Researcher: The target is a Type VII secretion system protein EssD-like domain-containing protein from an unclassified Flavobacterium, possibly just one domain.

Target sequence: MKKIFYFLFFLISVAMNAQNEPYDFSDLDTREKVISKAKTSSALQRNLLISEEFNGKDEFMNIVYITKEAAEKKLKIEERIIESLNQGKELSIQINPIYKGKSFVPEKIIIQISGDENFTEEILVW

Starting nanobody, numbered sequentially along the chain: DVQLVESGGGLVQPGGSLRLSCAASESIFSVYMSAWYRQGPGEQRELVAVILSPESIDYADSVKGRFTISRDNAKNMVYLLMSNLRPEDTAVYYCNRGPFDPWGQGTQVTVSS

The predicted pose of the binder on its target:
Amino acid sequence: MKKIFYFLFFLISVAMNAQNEPYDFSDLDTREKVISKAKTSSALQRNLLISEEFNGKDEFMNIVYITKEAAEKKLKIEERIIESLNQGKELSIQINPIYKGKSFVPEKIIIQISGDENFTEEILVW
Amino acid sequence: DVQLVESGGGLVQPGGSLRLSCAASESIFSVYMSAWYRQGPGEQRELVAVILSPESIDYADSVKGRFTISRDNAKNMVYLLMSNLRPEDTAVYYCNRGPFDPWGQGTQVTVSS
């Protein structure tokens, strides 16, 4: 039932936006291909998984390549978390990029907050 | 505060094998991604292997086909299986699991005739 509903929703979305195709990064199976794609296309941009506001460093292990839309959603979620921390809340924060197939572009990023607040945000990339 | 502990290094002859292990303490931030780096005498630290998911794995050209990175999520452990070792693989090996992980002391691998 849910799989059928999701399949029908995807088909309807594709039909309604024929010139606005879904991203497909399945062939970007090395970091070099992802970096090259980001240099030659606006489809992907460099992003820090742990942002500088959380003392994230500009280092290889903290670099992901995601869509502009995903980066914007991630920033808004991070701003909400920073507001809670500024209010003195104690939080445990988990950030997990989830990959599909051999791609070096995350399918999604899951942000899990626990402690004084408890919530999960999902950021779809492709 | 995260502490990374690399282990499994040692002295081995050319053609030999070693399995390196990496353990980490708990962290406020946790990520799946893991990597192994190495640093030879007087050299910069260089990436050897990276694992982003069970199917998204990349290696430096110099070790491809000889080294295997893996991860045990239940134990929060990362491994590097090194096979057919060569003298040029001699280095201190470090693991790194994310941007909040400070570098550990590393584990020495020495491949000598």

Modeller: Every structure and binding effect here is predicted by computation, not measured.

Researcher: The binder's M33, in CDR1, rests against target M61 and P97. Would M33P disrupt binding?

Modeller: No, it greatly enhances predicted binding and becomes the baseline. Proline touches target P97 and Y99, while binder Y32 and S53 gain contact with target N96 and Y99. Its rigid ring may hold the loop in a shape that fits.

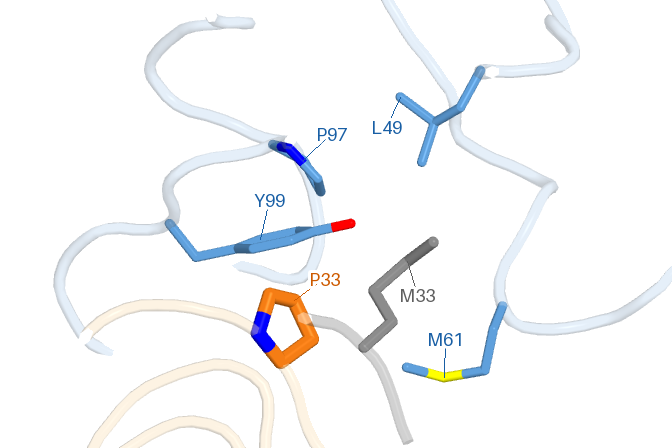
M33P beside target M61, P97 and Y99, with the old side chain gray, the new orange and the target blue. Each close-up shows one of several predicted models, with close polar atoms joined by dashes; a bond that most other predictions lack is treated as absent in the text.

Researcher: Binder S34 and G98 graze target M61, S53 touches Y99 and hydrogen-bonds to G101's backbone, and D58 meets F104 near the like-charged E32. Tell me if S34N+S53R+D58S+G98R compromises binding.

Modeller: Yes, severely, by prediction. No reliable pose emerges. Two bulky arginines may crowd the interface, but no swap is isolated.

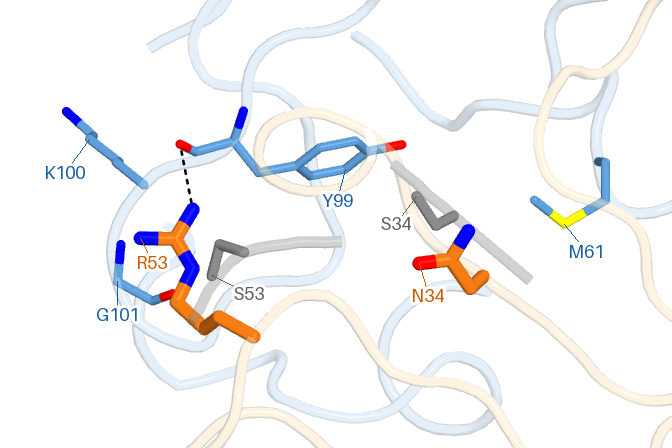
S53R and S34N near target M61, Y99 and G101.

Researcher: Binder Y32 touches target N96 and I98, V50 meets F60, S56 hydrogen-bonds to the K102 and S103 backbone, and F100 lies against I50 and I93 through I95. Should I prioritize Y32R+V50K+S56R+F100Y?

Modeller: No, predicted binding falls sharply, leaving no convincing complex. One possible cause is lysine's charge against the target's nonpolar F60.

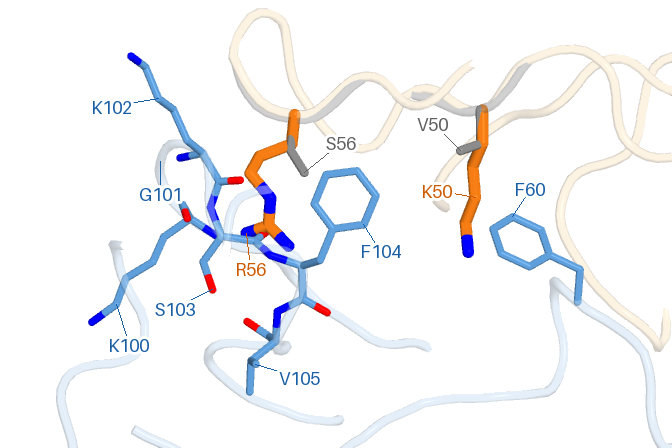
S56R and V50K laid onto the earlier pose, near target F60, K102 and F104.

Researcher: Binder Y32, S53 and F100 still hold those contacts. After Y32F+S53Q+F100R, how well does it bind?

Modeller: Probably far less well, and its placement is uncertain. Arginine seems ill-suited to the target's isoleucine-rich patch, though the other swaps may contribute.

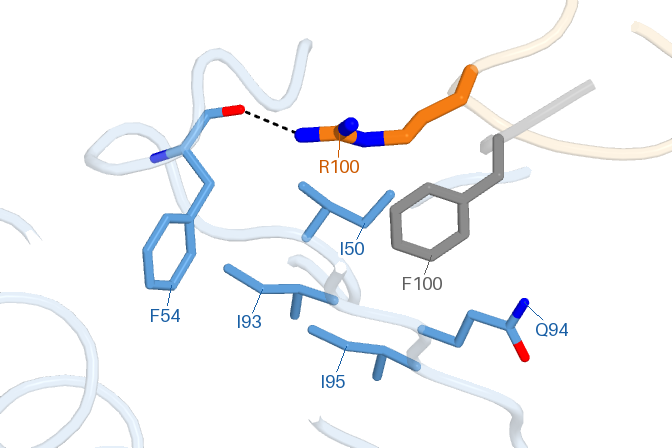
F100R near target I50, I93 and I95.

Researcher: Binder Y32 lies against target N96 and I98. Would Y32M alone disrupt binding?

Modeller: Yes, predicted binding weakens. Methionine keeps N96 but loses I98, which may account for the drop in this setting.

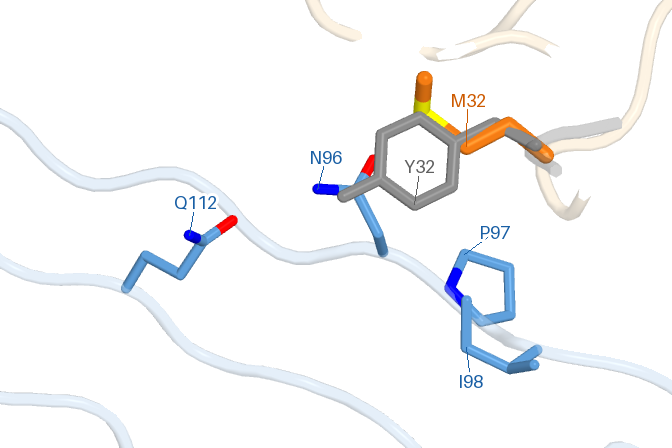
Y32M beside target N96, P97 and I98.

Researcher: Binder F100, in CDR3, covers target I50, I93, Q94 and I95. Tell me if F100D compromises binding.

Modeller: Yes, the predicted loss is large. The pose shifts, aspartate only skims target N55 and K57, and binder Y37 leaves target M61. A small, charged side chain presumably cannot replace the ring's hydrophobic packing.

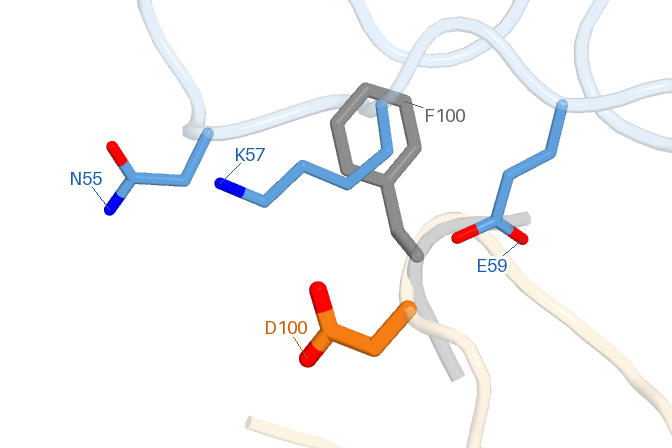
F100D near target N55, K57 and E59, with the old binder laid onto the new pose.

Researcher: Binder F29 has no steady contact, V31 brushes target I98, and D58 touches F104 near the acidic E32. Should I prioritize F29S+V31T+D58E?

Modeller: Yes, predicted binding rises, making this the baseline. Binder E58 keeps target F104 and hydrogen-bonds to R31's backbone. Binder S29 stays free, T31 grazes target N96, and Y37 loses target M61. Glutamate's reach may ease repulsion from target E32, but the three swaps aren't separated.

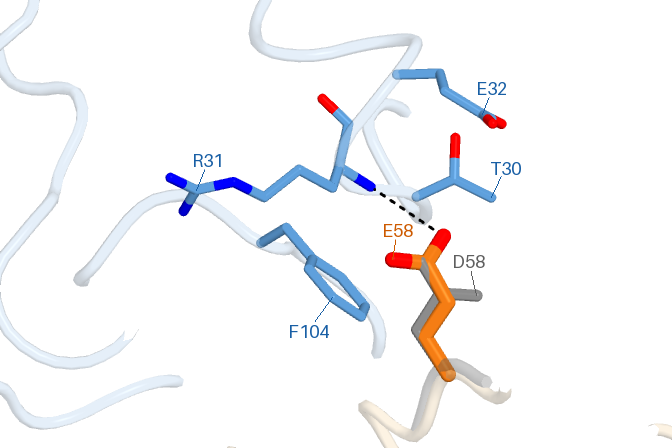
D58E beside target R31, E32 and F104.

Researcher: Binder S56 hydrogen-bonds to the target backbone from G101 to S103, while binder N96, R97 and G98 skim target M61. After S56N+N96I+R97L+G98E, how well does it bind?

Modeller: Probably much less well, with no dependable pose. Asparagine may crowd the target loop, or the three consecutive swaps may reshape CDR3.

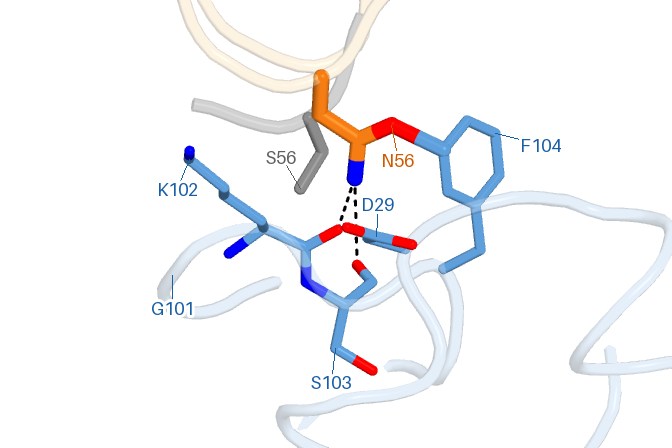
S56N near target G101, K102, S103 and F104.

Researcher: Binder Y32 now only grazes target N96, L52 meets Y99 and F104, and E58 bonds to R31's backbone. Would Y32T+L52F+E58Q disrupt binding?

Modeller: Yes, predicted binding drops steeply. Binder T32 barely reaches the target, F52 adds target F60, and Q58 touches R31 without the hydrogen bond. Binder S56 also loses its bond to target G101. Those lost bonds may outweigh the extra packing.

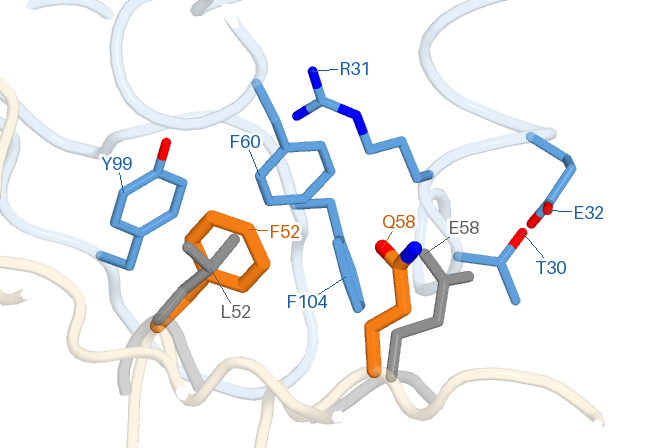
E58Q and L52F near target R31, F60, Y99 and F104.

Researcher: Binder S53, in CDR2, touches target Y99 and bonds to G101's backbone. Tell me if S53T compromises binding.

Modeller: Yes, it is expected to bind less well. Threonine keeps both contacts and adds target K100, and binder Y37 and P99 gain target M61. However, binder S56 loses its bond to target S103, so the added methyl may nudge this neighbour out of place.

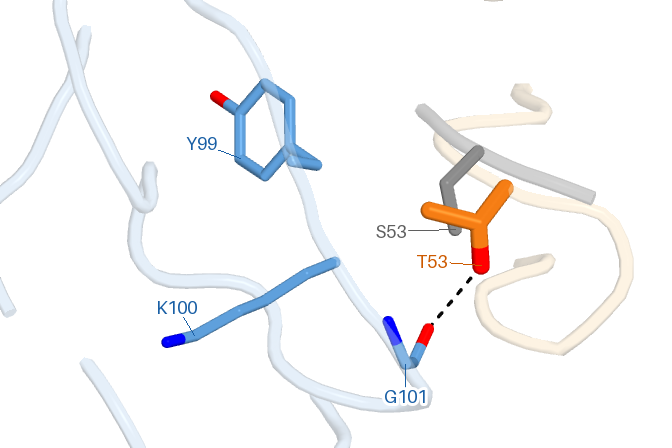
S53T beside target Y99, K100 and G101.

Researcher: Binder S34 and G98 brush target M61, S56 bonds to the G101–S103 backbone, and P99 rests on I50 and N62. Should I prioritize S34D+S56N+G98L+P99W?

Modeller: No, predicted binding falls heavily, and no trustworthy pose remains. Every swap enlarges a side chain at the interface, so crowding is plausible.

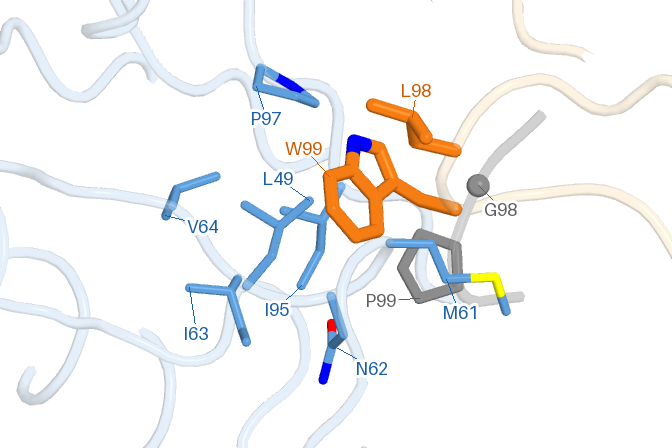
P99W and G98L near target L49, M61 and N62.

Researcher: Binder Y32 skims target N96, S53 holds Y99 and G101, P54 has no steady partner, and S56 makes three backbone bonds. After Y32M+S53T+P54E+S56A, how well does it bind?

Modeller: Probably better, and it becomes the baseline. Binder M32 reaches target N96 and I98, T53 adds K100, and A56 lies against K102 and F104 without serine's bonds. Binder E54 stays free and E55 loses target G101. Binder T31 gains a backbone-to-backbone bond with target Y99, while P33 and Y37 gain M61.

Y32M and S53T each lowered predicted binding alone, so context matters. The loops may settle differently with alanine at 56 and no proline at 54, but no single swap earns the credit.

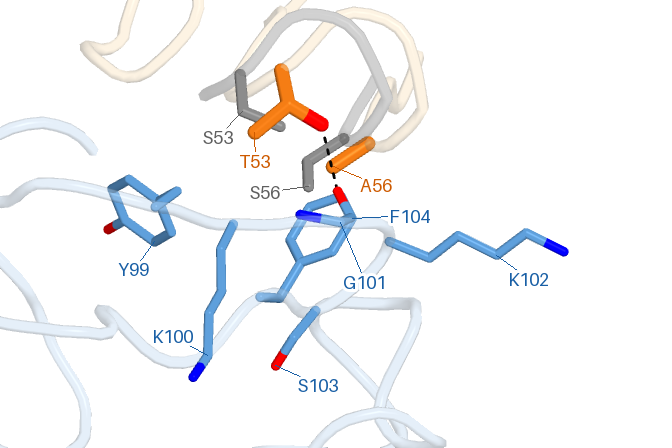
S56A and S53T along the target from Y99 to F104.

Researcher: Binder I57 makes only glancing contact with target F104. Would I57R disrupt binding?

Modeller: No, predicted binding looks undisturbed, and the baseline stays. Arginine is just as peripheral, probably leaving its charge in solvent, and binder E55 regains target G101.

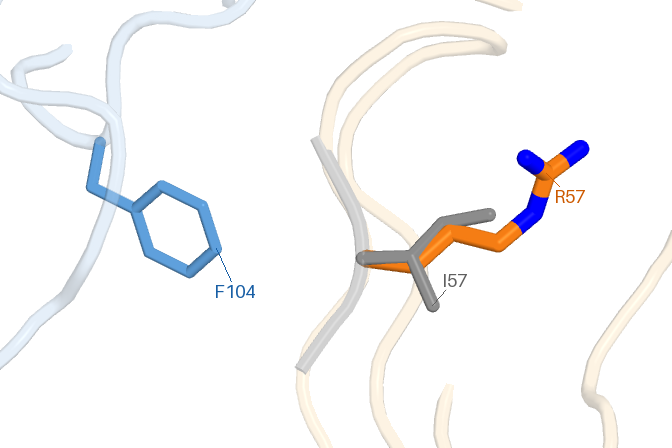
I57R beside target F104.

Researcher: Binder T31 bonds to target Y99, A35 touches M61, and P99 sits against L49, I50, M61 and N62. Tell me if T31S+A35V+P99D compromises binding.

Modeller: Yes, predicted binding declines. Binder S31 keeps the bond, but V35 loses target M61 and D99 only brushes M61, I95 and N96. Binder M32, P33 and F100 also shed contacts. Aspartate may be a poor match for this mostly nonpolar patch.

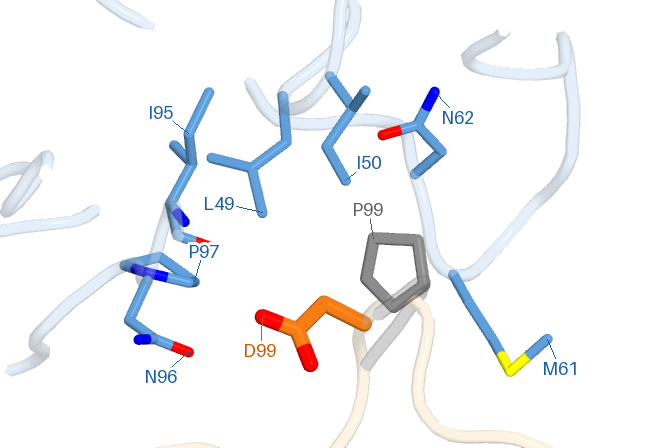
P99D near target L49, I50, M61 and N62.

Researcher: Binder T31 bonds to target Y99, M32 touches N96 and I98, E58 bonds to R31, and F100 covers I50 and I93 through I95. Should I prioritize T31V+M32Y+E58D+F100D?

Modeller: No, predicted binding falls. Binder V31 loses its bond, Y32 loses target I98, and D100 merely grazes target I50. Binder D58 keeps the bond to target R31, so that bond doesn't require glutamate. F100D is a likely contributor, given its effect alone.

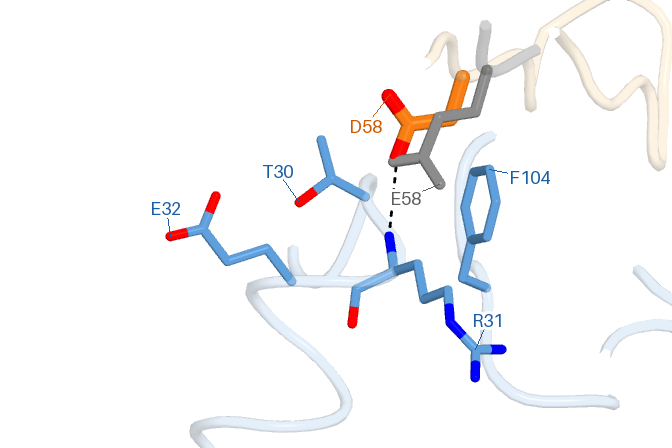
E58D beside target R31, E32 and F104.

Researcher: Binder P33 touches target M61, P97 and Y99, A56 meets K102 and F104, and E58 and F100 sit as before. After P33L+A56M+E58I+F100Y, how well does it bind?

Modeller: Probably far less well, with no credible pose. It gives up proline's rigidity and a hydrogen-bonding side chain while adding bulk at 56, and any of these could matter.

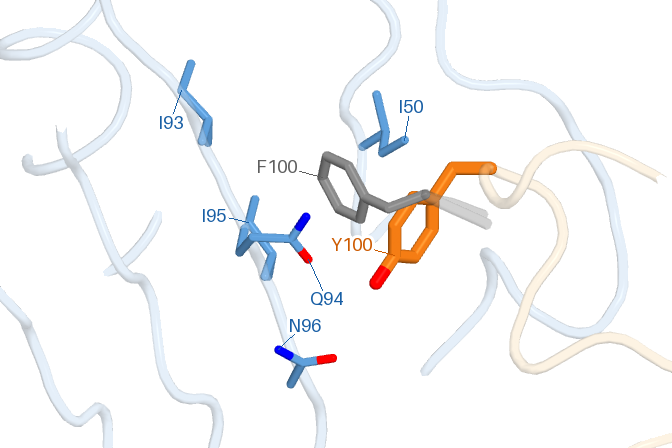
F100Y laid onto the earlier pose, near target I50, I93 and I95.

Researcher: Which design is best overall?

Modeller: The one carrying F29S+V31T+Y32M+M33P+S53T+P54E+S56A+D58E. It is predicted to bind far better than the start, with a confidently modelled interface.

Final sequence: DVQLVESGGGLVQPGGSLRLSCAASESISSTMPSAWYRQGPGEQRELVAVILTEEAIEYADSVKGRFTISRDNAKNMVYLLMSNLRPEDTAVYYCNRGPFDPWGQGTQVTVSS

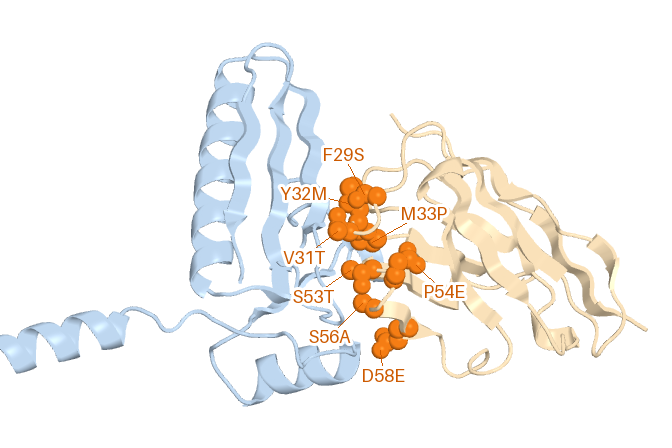
The whole final complex, with the target pale blue, the binder pale orange and the changed side chains as orange spheres.

Researcher: What does this target want from a binder?

Modeller: The predictions favor nonpolar packing supported by hydrogen bonds to the target's backbone. The clearest evidence is for binder P33, against target M61, P97 and Y99, and binder F100, over target I50 and I93 through I95. Binder A35, Y37, L47, V50 and P99 cover the target's F60 and M61.

Along the target's Y99–F104 loop, they favor leucine at binder 52 and small side chains at 53 and 56. Binder T31, T53 and E58 bond to the backbone of target Y99, G101 and R31, respectively. Binder M32 and T53 appear favorable only in combination with other swaps, while position 57 tolerates arginine.

The predictions argue against charge at binder 100 and, less certainly because those swaps came in groups, against charge at 50 or 99 and bulk at 53, 56 or 98.